Side-chain replacements in a nanobody designed against Peptidase M15A

The target was Peptidase M15A, a bacterial protein, and the sequence used may represent a single domain of it. The binder was a nanobody (VHH) of 122 residues. Structures and effects on binding were all computed, and none was measured.

Target sequence: MKYFELHEFRCPCCGRADMQSPFLTQLDQAREWAGVAFHINSGFRCAHHNRAVGGKPGSSHTLGLAVDLKAIESGSRFHMIRGLLQAGFKRIGVDVKRGFLHVDADASKPQQVMWGY

Starting nanobody sequence: QVQLAESGGGLVQAGGSLRLSCAASGRTSSLYFMGWFRQAPGKERDFVAGIFIKDGVTYYADSVKGRFTITRDNYKNTLYLQMDSLKPEDTAVYYCKGLRPDRSTGRVLEVWGQGTLVTVSS

Backbone model:
């Protein structure tokens, strides 16, 4: 990876970072297009940690297909979303109030969607 | 907020046993996970064992399965690590870790103790 190290994606309870390689490649490309830094708030979650933090069963984080990115500043958030879309991500969640973006490559879920929290 | 204090480290012969303790104080009801990590000289901190507080489910690193046992006394808010059949490669500083949510941001916050040294001689 050009912009990330695997440890940035570790589950905080166990240290596992079972991320899918195609997802990481796609995220690296999105970072390149965005031209702004991506700070990983959450990457891989083991099943128990996902449940403990209120994640739903089947969360894309448990499959290594999702990240939550810090996105507080409005201009940076715009460029991050542009870069994510340019890299072909089709699922983006936006939480302006808490200042993060969720992005996943989970093909089993509705595609070409963006949602708020 | 939450403070963690480890104790029980020391020097022990290979094949011996030690029990580490981690006392949690402060707003301990916010913790949803506690665990042990260790750092050998020149290496990064590695996961050893963890317990989820609500359901009591435990996890172990492969290198310690069958030799180490994690337990928690909910009444005393104390985490224990029983280390049996110790090997020289278990030599490390052992750290207690807790996880809690940050209410204002929804992020996970990590809390660490100061560490306790375990030395296993051959």
């Amino acid at each position: 990876m050009k912009y990330f190290e695997l440890h940035e994606f570790r589950c905080p309870c166990c240290g596992r970072a079972d991320m899918q390689s195609p997802f990481l490649t796609q995220l690296d490309q999105a970072r390149e297009w965005a031209g702004v830094a991506f700070h990983i708030n959450s990457g891989f979650r083991c099943a128990h940690h996902n449940r403990a933090v209120g994640g739903k069963p089947g969360s894309s984080h448990t499959l290594g297909l999702a990240v939550d990115l810090k996105a507080i500043e409005s201009g940076s958030r715009f460029h991050m979303i542009r870069g994510l879309l340019q890299a072909g991500f089709k699922r983006i969640g936006v939480d302006v109030k808490r200042g993060f973006l969720h992005v996943d490559a989970d093909a089993s879920k509705p595609q070409q969607v963006m949602w708020g929290y | 907020q939450v403070q963690l204090a480890e104790s029980g480290g020391g020097l022990v012969q290979a094949g011996g046993s030690l029990r580490l303790s981690c006392a949690a104080s402060g707003r301990t009801s916010s913790l949803y996970f506690m665990g042990w990590f260790r750092q050998a000289p020149g290496k990064e901190r590695d996961f050893v064992a963890g317990i989820f507080i609500k359901d009591g489910v435990t996890y172990y690193a492969d290198s310690v399965k069958g030799r180490f046992t994690i337990t928690r006394d909910n009444y005393k808010n104390t985490l224990y690590l029983q280390m049996d059949s110790l090997k020289p490669e278990d030599t490390a500083v052992y750290y207690c870790k807790g996880l809690r949510p940050d209410r204002s941001t929804g992020r996970v916050l990590e809390v660490w103790g100061q560490g306790t040294l375990v030395t296993v001689s051959s």

The site on the target comprised the loop residues Arg10, Pro12, Cys13 and Cys14 and the helical residues His48, His49, Ala52 and Val53, together with Asn41 and Arg98 in other loops and Phe100 in a strand. Numbering is sequential along each chain and follows no antibody scheme.

In the starting model, the nanobody's Tyr32 and Phe33 in CDR1 met the target's helix and Cys13, respectively. In CDR2, Phe52 bridged those two features, while Val57 and Tyr59 lay against His48. In CDR3, Lys97 and Leu99 engaged the Pro12 loop, and Arg107 reached Asn41. From the framework, Glu44 formed a salt bridge with the target's Arg10, and Phe47 rested on its Cys14. Each variant was made from, and compared with, the best design so far. All replacements were in the nanobody.

1. The verdict on phenylalanine 52 to tryptophan (CDR2) with lysine 97 to arginine (CDR3) was greatly reduced predicted binding. Phe52 had lain against the target's Cys13, His48, His49 and Ala52, and Lys97 had donated a hydrogen bond to the backbone of its Pro12. The variant could not be placed reliably on the target. Both new side chains were larger and may have crowded the interface, but their effects could not be separated. Neither was kept.

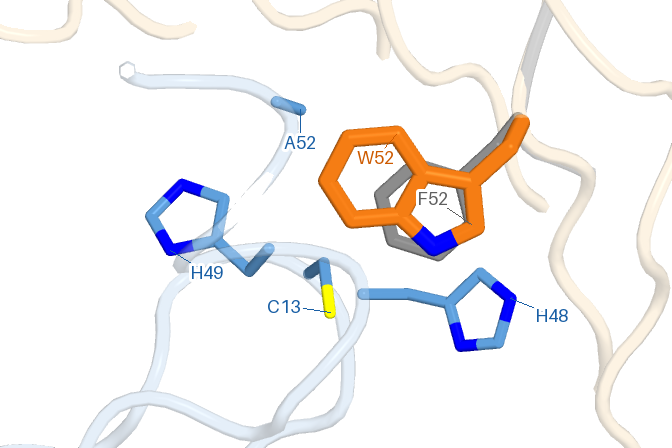
Phenylalanine 52 to tryptophan, laid onto the earlier design's pose beside target Cys13, His48, His49 and Ala52, with the old side chain gray, the new one orange and target residues blue. Dashes in these pictures mark polar contacts in a single prediction; the text follows the consensus of the predictions, so the two can differ.

2. Following lysine 97 to tyrosine in CDR3, the nanobody was predicted to bind much more weakly. Again no dependable binding arrangement emerged, this time from a single replacement. A flexible lysine can bring its charged amine to a backbone carbonyl such as that of the target's Pro12, and a rigid, neutral ring probably could not reproduce that geometry. Lys97 was retained.

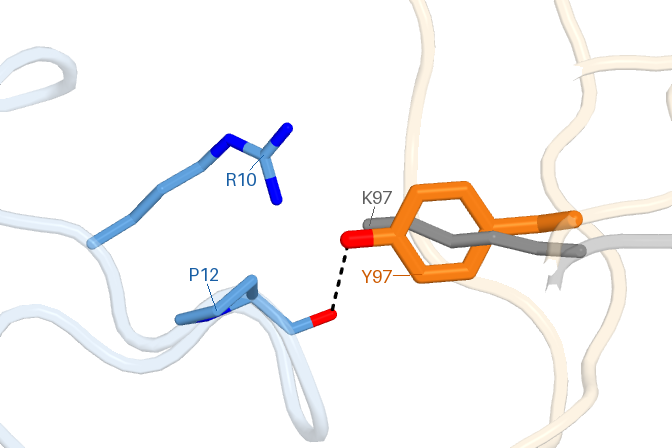
Lysine 97 to tyrosine, with target Arg10 and Pro12.

3. Phenylalanine 33 to tyrosine (CDR1) with leucine 109 to isoleucine (CDR3) was computed to be better for binding. Tyr33 preserved the ring's contact with the target's Cys13 and added a hydrogen bond to that residue's backbone. Position 109 made no persistent target contact with either side chain. The added hydroxyl was therefore the likelier cause, although it was not tested alone. Both replacements were carried forward.

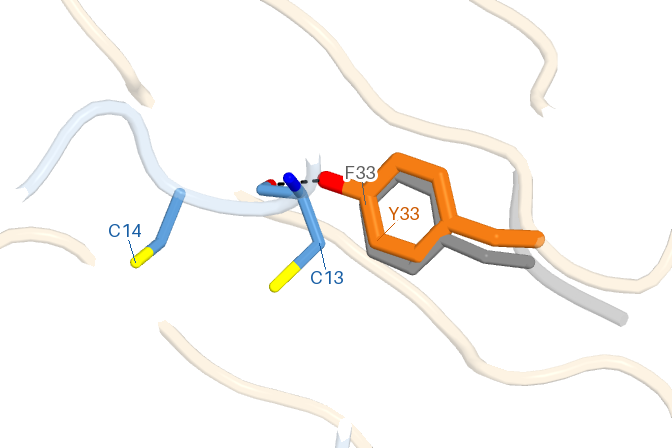
Phenylalanine 33 to tyrosine, with target Cys13 and Cys14.

4. Proline 101 to tyrosine with arginine 107 to isoleucine, both in CDR3, amounted to an upgrade in predicted binding. Pro101 had made no lasting contact, whereas Tyr101 rested on the target's Val53. Arg107 had lain against the target's Asn41, which the shorter Ile107 only grazed, and the nanobody's Glu110 lost a contact with Pro12. Covering the nonpolar valine with a ring may have outweighed these losses, but neither replacement could be credited individually. The variant became the best design so far.

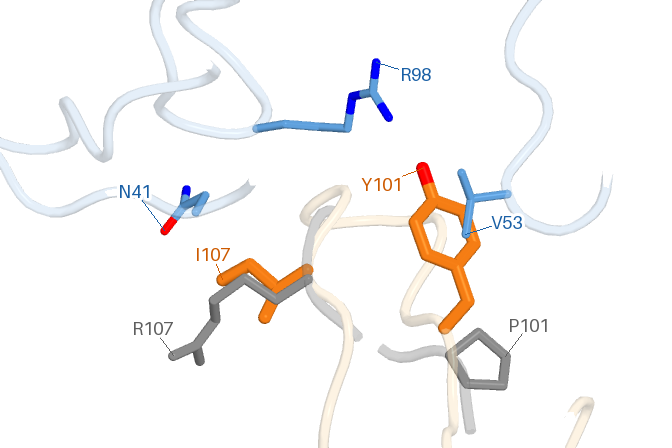
Proline 101 to tyrosine and arginine 107 to isoleucine, with target Asn41, Val53 and Arg98.

5. For tyrosine 33 to glutamate (CDR1) with tyrosine 101 to phenylalanine (CDR3), the verdict was sharply reduced predicted binding. The tyrosines had engaged the target's Cys13 and Val53, respectively, and without them the model settled on no credible complex. Phenylalanine removed only a hydroxyl, whereas glutamate put a negative charge in place of a ring. Position 33 was thus the more plausible source of the loss, though this remained an inference. Both tyrosines stayed.

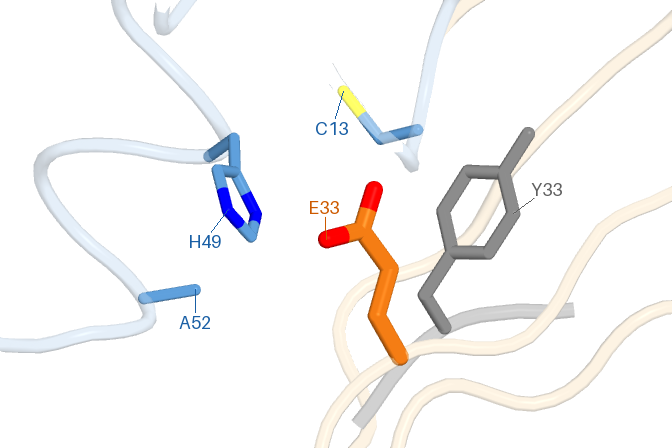
Tyrosine 33 to glutamate, with target Cys13, His49 and Ala52.

6. After the replacement of tyrosine 59 by phenylalanine in CDR2, the nanobody was expected to bind more strongly. Tyr59 had both touched the target's His48 and hydrogen-bonded to it, while Phe59 kept only the ring contact. The contacts did not explain the gain. One possibility was that the hydrogen bond had not repaid the cost of removing water from the hydroxyl. Phe59 was adopted.

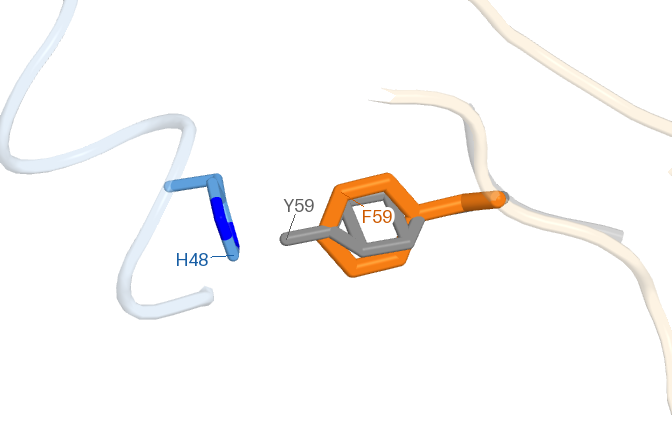
Tyrosine 59 to phenylalanine, with target His48.

7. Isoleucine 107 to valine in CDR3 made essentially no difference to predicted binding. In the best design so far, Ile107 lay against the target's Asn41, and valine, one carbon smaller, scarcely reached it. This contact between a nonpolar side chain and a polar amide apparently contributed little. Ile107 was left in place.

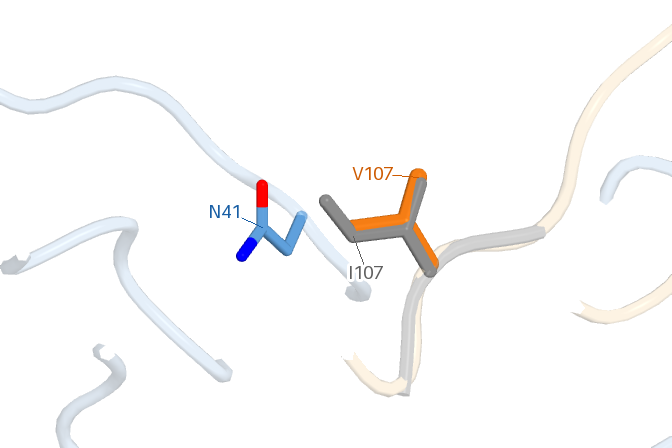
Isoleucine 107 to valine, with target Asn41.

8. Phenylalanine 52 to asparagine in CDR2 was a large downgrade to modelled binding. The ring had spanned the target's Cys13 and the helical His48, His49 and Ala52, whereas Asn52 only brushed His48, Arg51 and Ala52. A new salt bridge between the nanobody's Asp55 and the target's Arg51 did not compensate. A small polar amide probably could not fill the space between loop and helix, and Phe52 was retained.

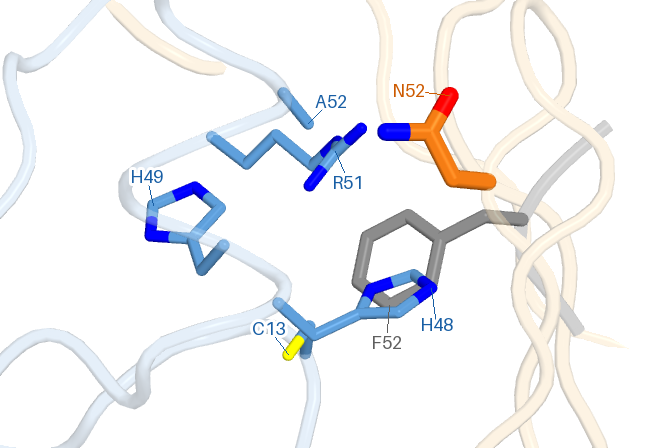
Phenylalanine 52 to asparagine, with target Cys13, His48, His49, Arg51 and Ala52.

9. The computed verdict on tyrosine 32 to histidine (CDR1) with tyrosine 101 to threonine (CDR3) was greatly reduced binding. Tyr32 had hydrogen-bonded to the target's His49 and covered His49, Ala52 and Val53, but His32 kept only a faint contact with Ala52. Thr101 no longer reached Val53, and the nanobody's Val108 lost its contact with Pro12. The salt bridge from Asp55 to the target's Arg51 appeared again without rescuing the design. The two smaller side chains together seemed to leave the helix uncovered, and both were discarded.

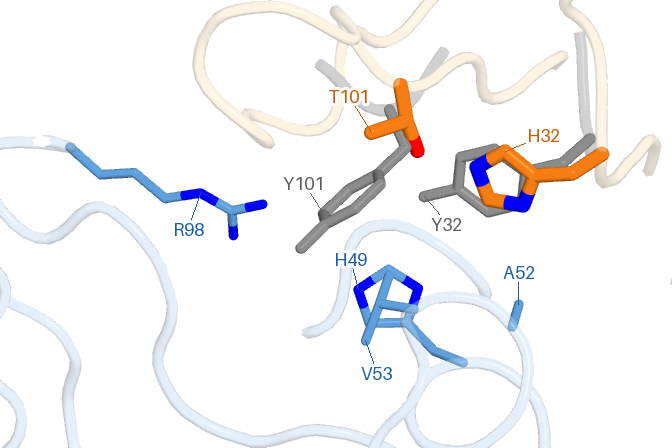
Tyrosine 32 to histidine and tyrosine 101 to threonine, with target His49, Ala52, Val53 and Arg98.

10. With tyrosine 33 changed to valine in CDR1, the nanobody was predicted to bind more weakly. Val33 lacked the hydrogen bond to the backbone of the target's Cys13 and made only marginal contact with that residue. The nanobody's Phe47 and Phe52 also lost contact with Cys13, although Phe59 gained it. This suggested that Tyr33 helped to seat the target loop among the neighbouring rings, and that nonpolar character alone was insufficient. Tyr33 was kept.

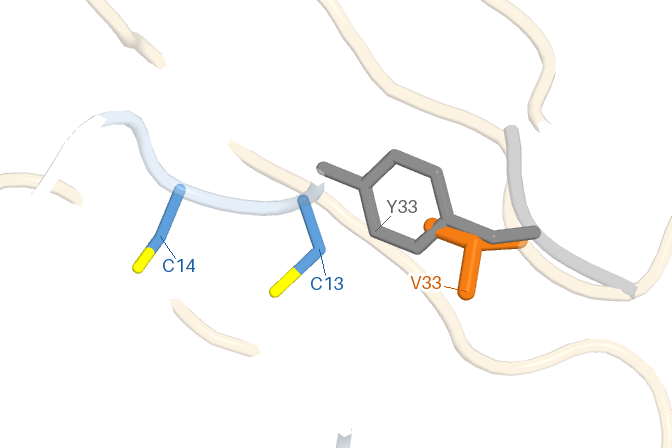
Tyrosine 33 to valine, with target Cys13 and Cys14.

11. Valine 57 to tyrosine in CDR2 was judged better for predicted binding. Both side chains rested on the target's His48, but an aromatic ring offers an imidazole a broader surface than valine does. The nanobody's Phe59 also gained a contact with the target's Cys13, so a small adjustment of the fit may have contributed. The variant became the best design so far.

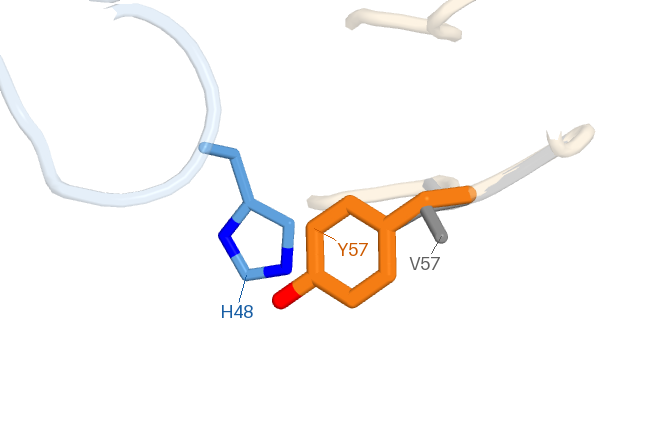
Valine 57 to tyrosine, with target His48.

12. Tyrosine 33 to asparagine (CDR1) with tyrosine 101 to tryptophan (CDR3) proved a major downgrade to predicted binding. Trp101 maintained the contact with the target's Val53. Asn33, although capable of hydrogen bonding, lost the bond to the backbone of Cys13 and hardly touched that residue, and the nanobody's Phe47 lost its Cys13 contact as well. The resemblance to variant 10 pointed to position 33, but a cost from the bulkier tryptophan could not be excluded. Neither replacement was kept.

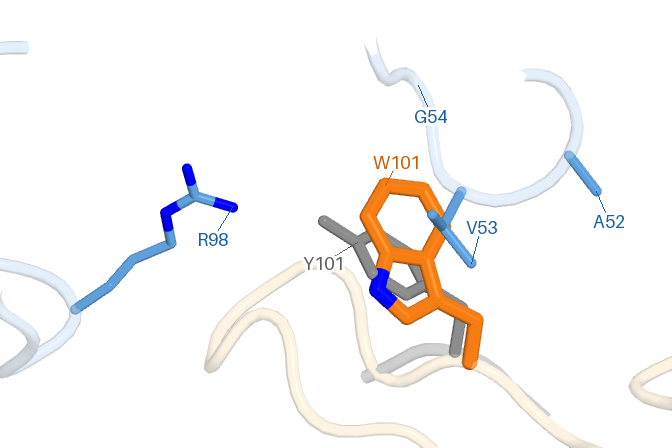
Tyrosine 101 to tryptophan, with target Ala52, Val53, Gly54 and Arg98.

13. The verdict on tyrosine 32 to tryptophan (CDR1) with threonine 105 to tryptophan (CDR3) was a steep fall in predicted binding. Trp32 still covered the target's His49, Ala52 and Val53 and also reached Cys13, but the hydrogen bond to His49 was gone. Thr105 had skimmed the target's Arg98 and Phe100, whereas Trp105 lay against Ile72. Elsewhere in CDR3, Tyr101 lost Val53 and Val108 lost Pro12, while Glu110 regained Pro12. The added bulk may have displaced CDR3, though the share of each tryptophan was unresolved. Both were dropped.

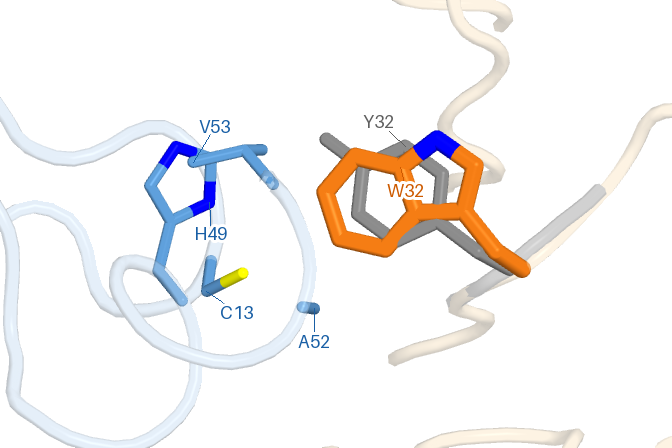
Tyrosine 32 to tryptophan, with target Cys13, His49, Ala52 and Val53.

14. Following leucine 99 to phenylalanine in CDR3, binding was expected to be far weaker. Leu99 had fitted against the target's Pro12 and Cys13, and the variant yielded no trustworthy model of the complex. Because both residues are nonpolar, shape was the likely problem, with a longer, flat ring unable to occupy the space of a branched aliphatic chain. Leu99 was retained.

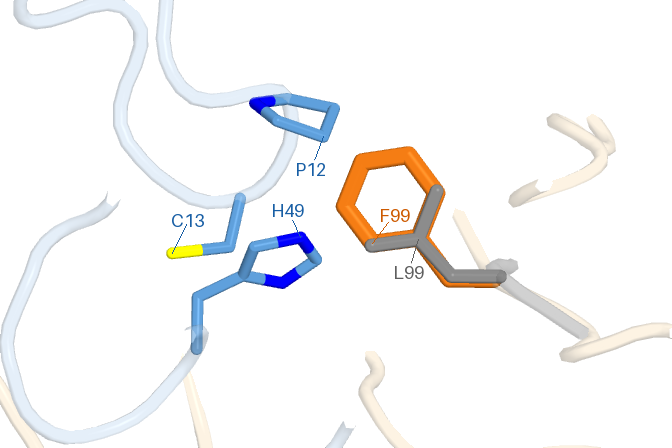
Leucine 99 to phenylalanine, with target Pro12, Cys13 and His49.

15. Tyrosine 57 to threonine in CDR2 was computed to be worse for binding. Thr57 still touched the target's His48, so the identity of the contact did not account for the loss. Threonine is close to valine in size, and both fared worse than tyrosine, consistent with a benefit from a broad ring against the histidine. Tyr57 stayed.

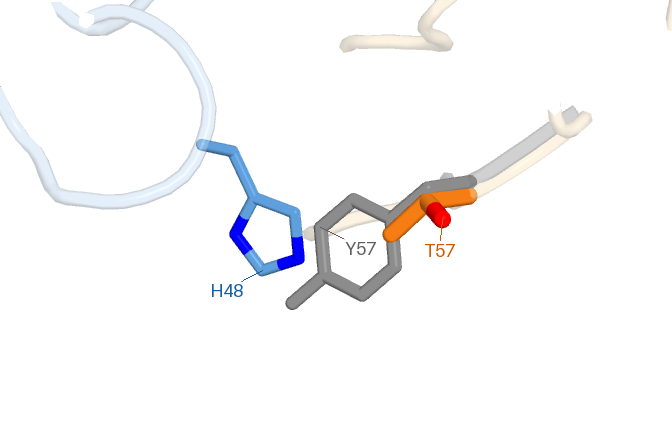
Tyrosine 57 to threonine, with target His48.

16. Leucine 99 to phenylalanine with serine 104 to arginine, both in CDR3, was a severe downgrade to predicted binding. Leu99 had contacted the target's Pro12 and Cys13, and Ser104 had lightly touched its Arg98. The variant could not be positioned with any certainty. Arginine near Arg98 might have been repelled, but Phe99 alone had produced a similar outcome, so Arg104 could only be said not to have rescued it. Neither was kept.

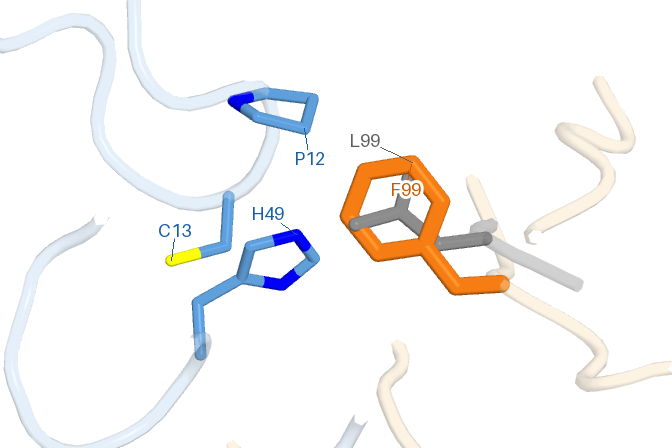
Leucine 99 to phenylalanine, with target Pro12, Cys13 and His49.

The best design overall was variant 11, which differed from the start by Tyr33, Tyr57, Phe59, Tyr101, Ile107 and Ile109. Its interface was modelled with confidence, and its predicted binding was far better than that of the starting nanobody.

Final nanobody sequence: QVQLAESGGGLVQAGGSLRLSCAASGRTSSLYYMGWFRQAPGKERDFVAGIFIKDGYTFYADSVKGRFTITRDNYKNTLYLQMDSLKPEDTAVYYCKGLRYDRSTGIVIEVWGQGTLVTVSS

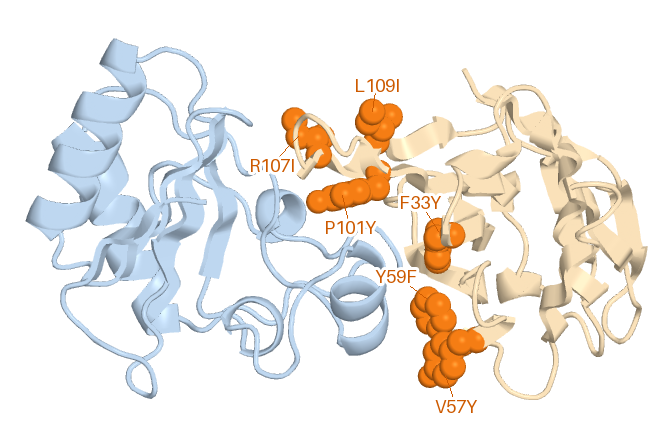
The whole final complex, with the target pale blue, the nanobody pale orange and the side chains that differ from the start as orange spheres.

Taken together, the predictions favored a closely fitted, largely aromatic surface around the target's Pro12 to Cys14 loop and the adjacent helix. At the loop, they favored the nanobody's Lys97 and Tyr33 for hydrogen bonds to the backbone of Pro12 and Cys13, and leucine over phenylalanine at position 99. Phe52 linked loop and helix. Along the helix, they favored tyrosine at position 57 near His48 and phenylalanine over tyrosine at position 59. Tyr32 and Tyr101 covered the helix around Ala52 and Val53, although both were varied only in combination with other replacements. Glu44 and Phe47 kept their framework contacts but were not tested, and position 107 accepted either isoleucine or valine.

The predictions disfavored small side chains in place of the rings at positions 33, 52 and 57, and aromatic bulk at positions 97 and 99. Every variant that introduced a tryptophan fared much worse, though each carried a second replacement. New salt bridges did not offset lost ring contacts, and a hydroxyl that appeared useful at position 33 was better omitted at position 59.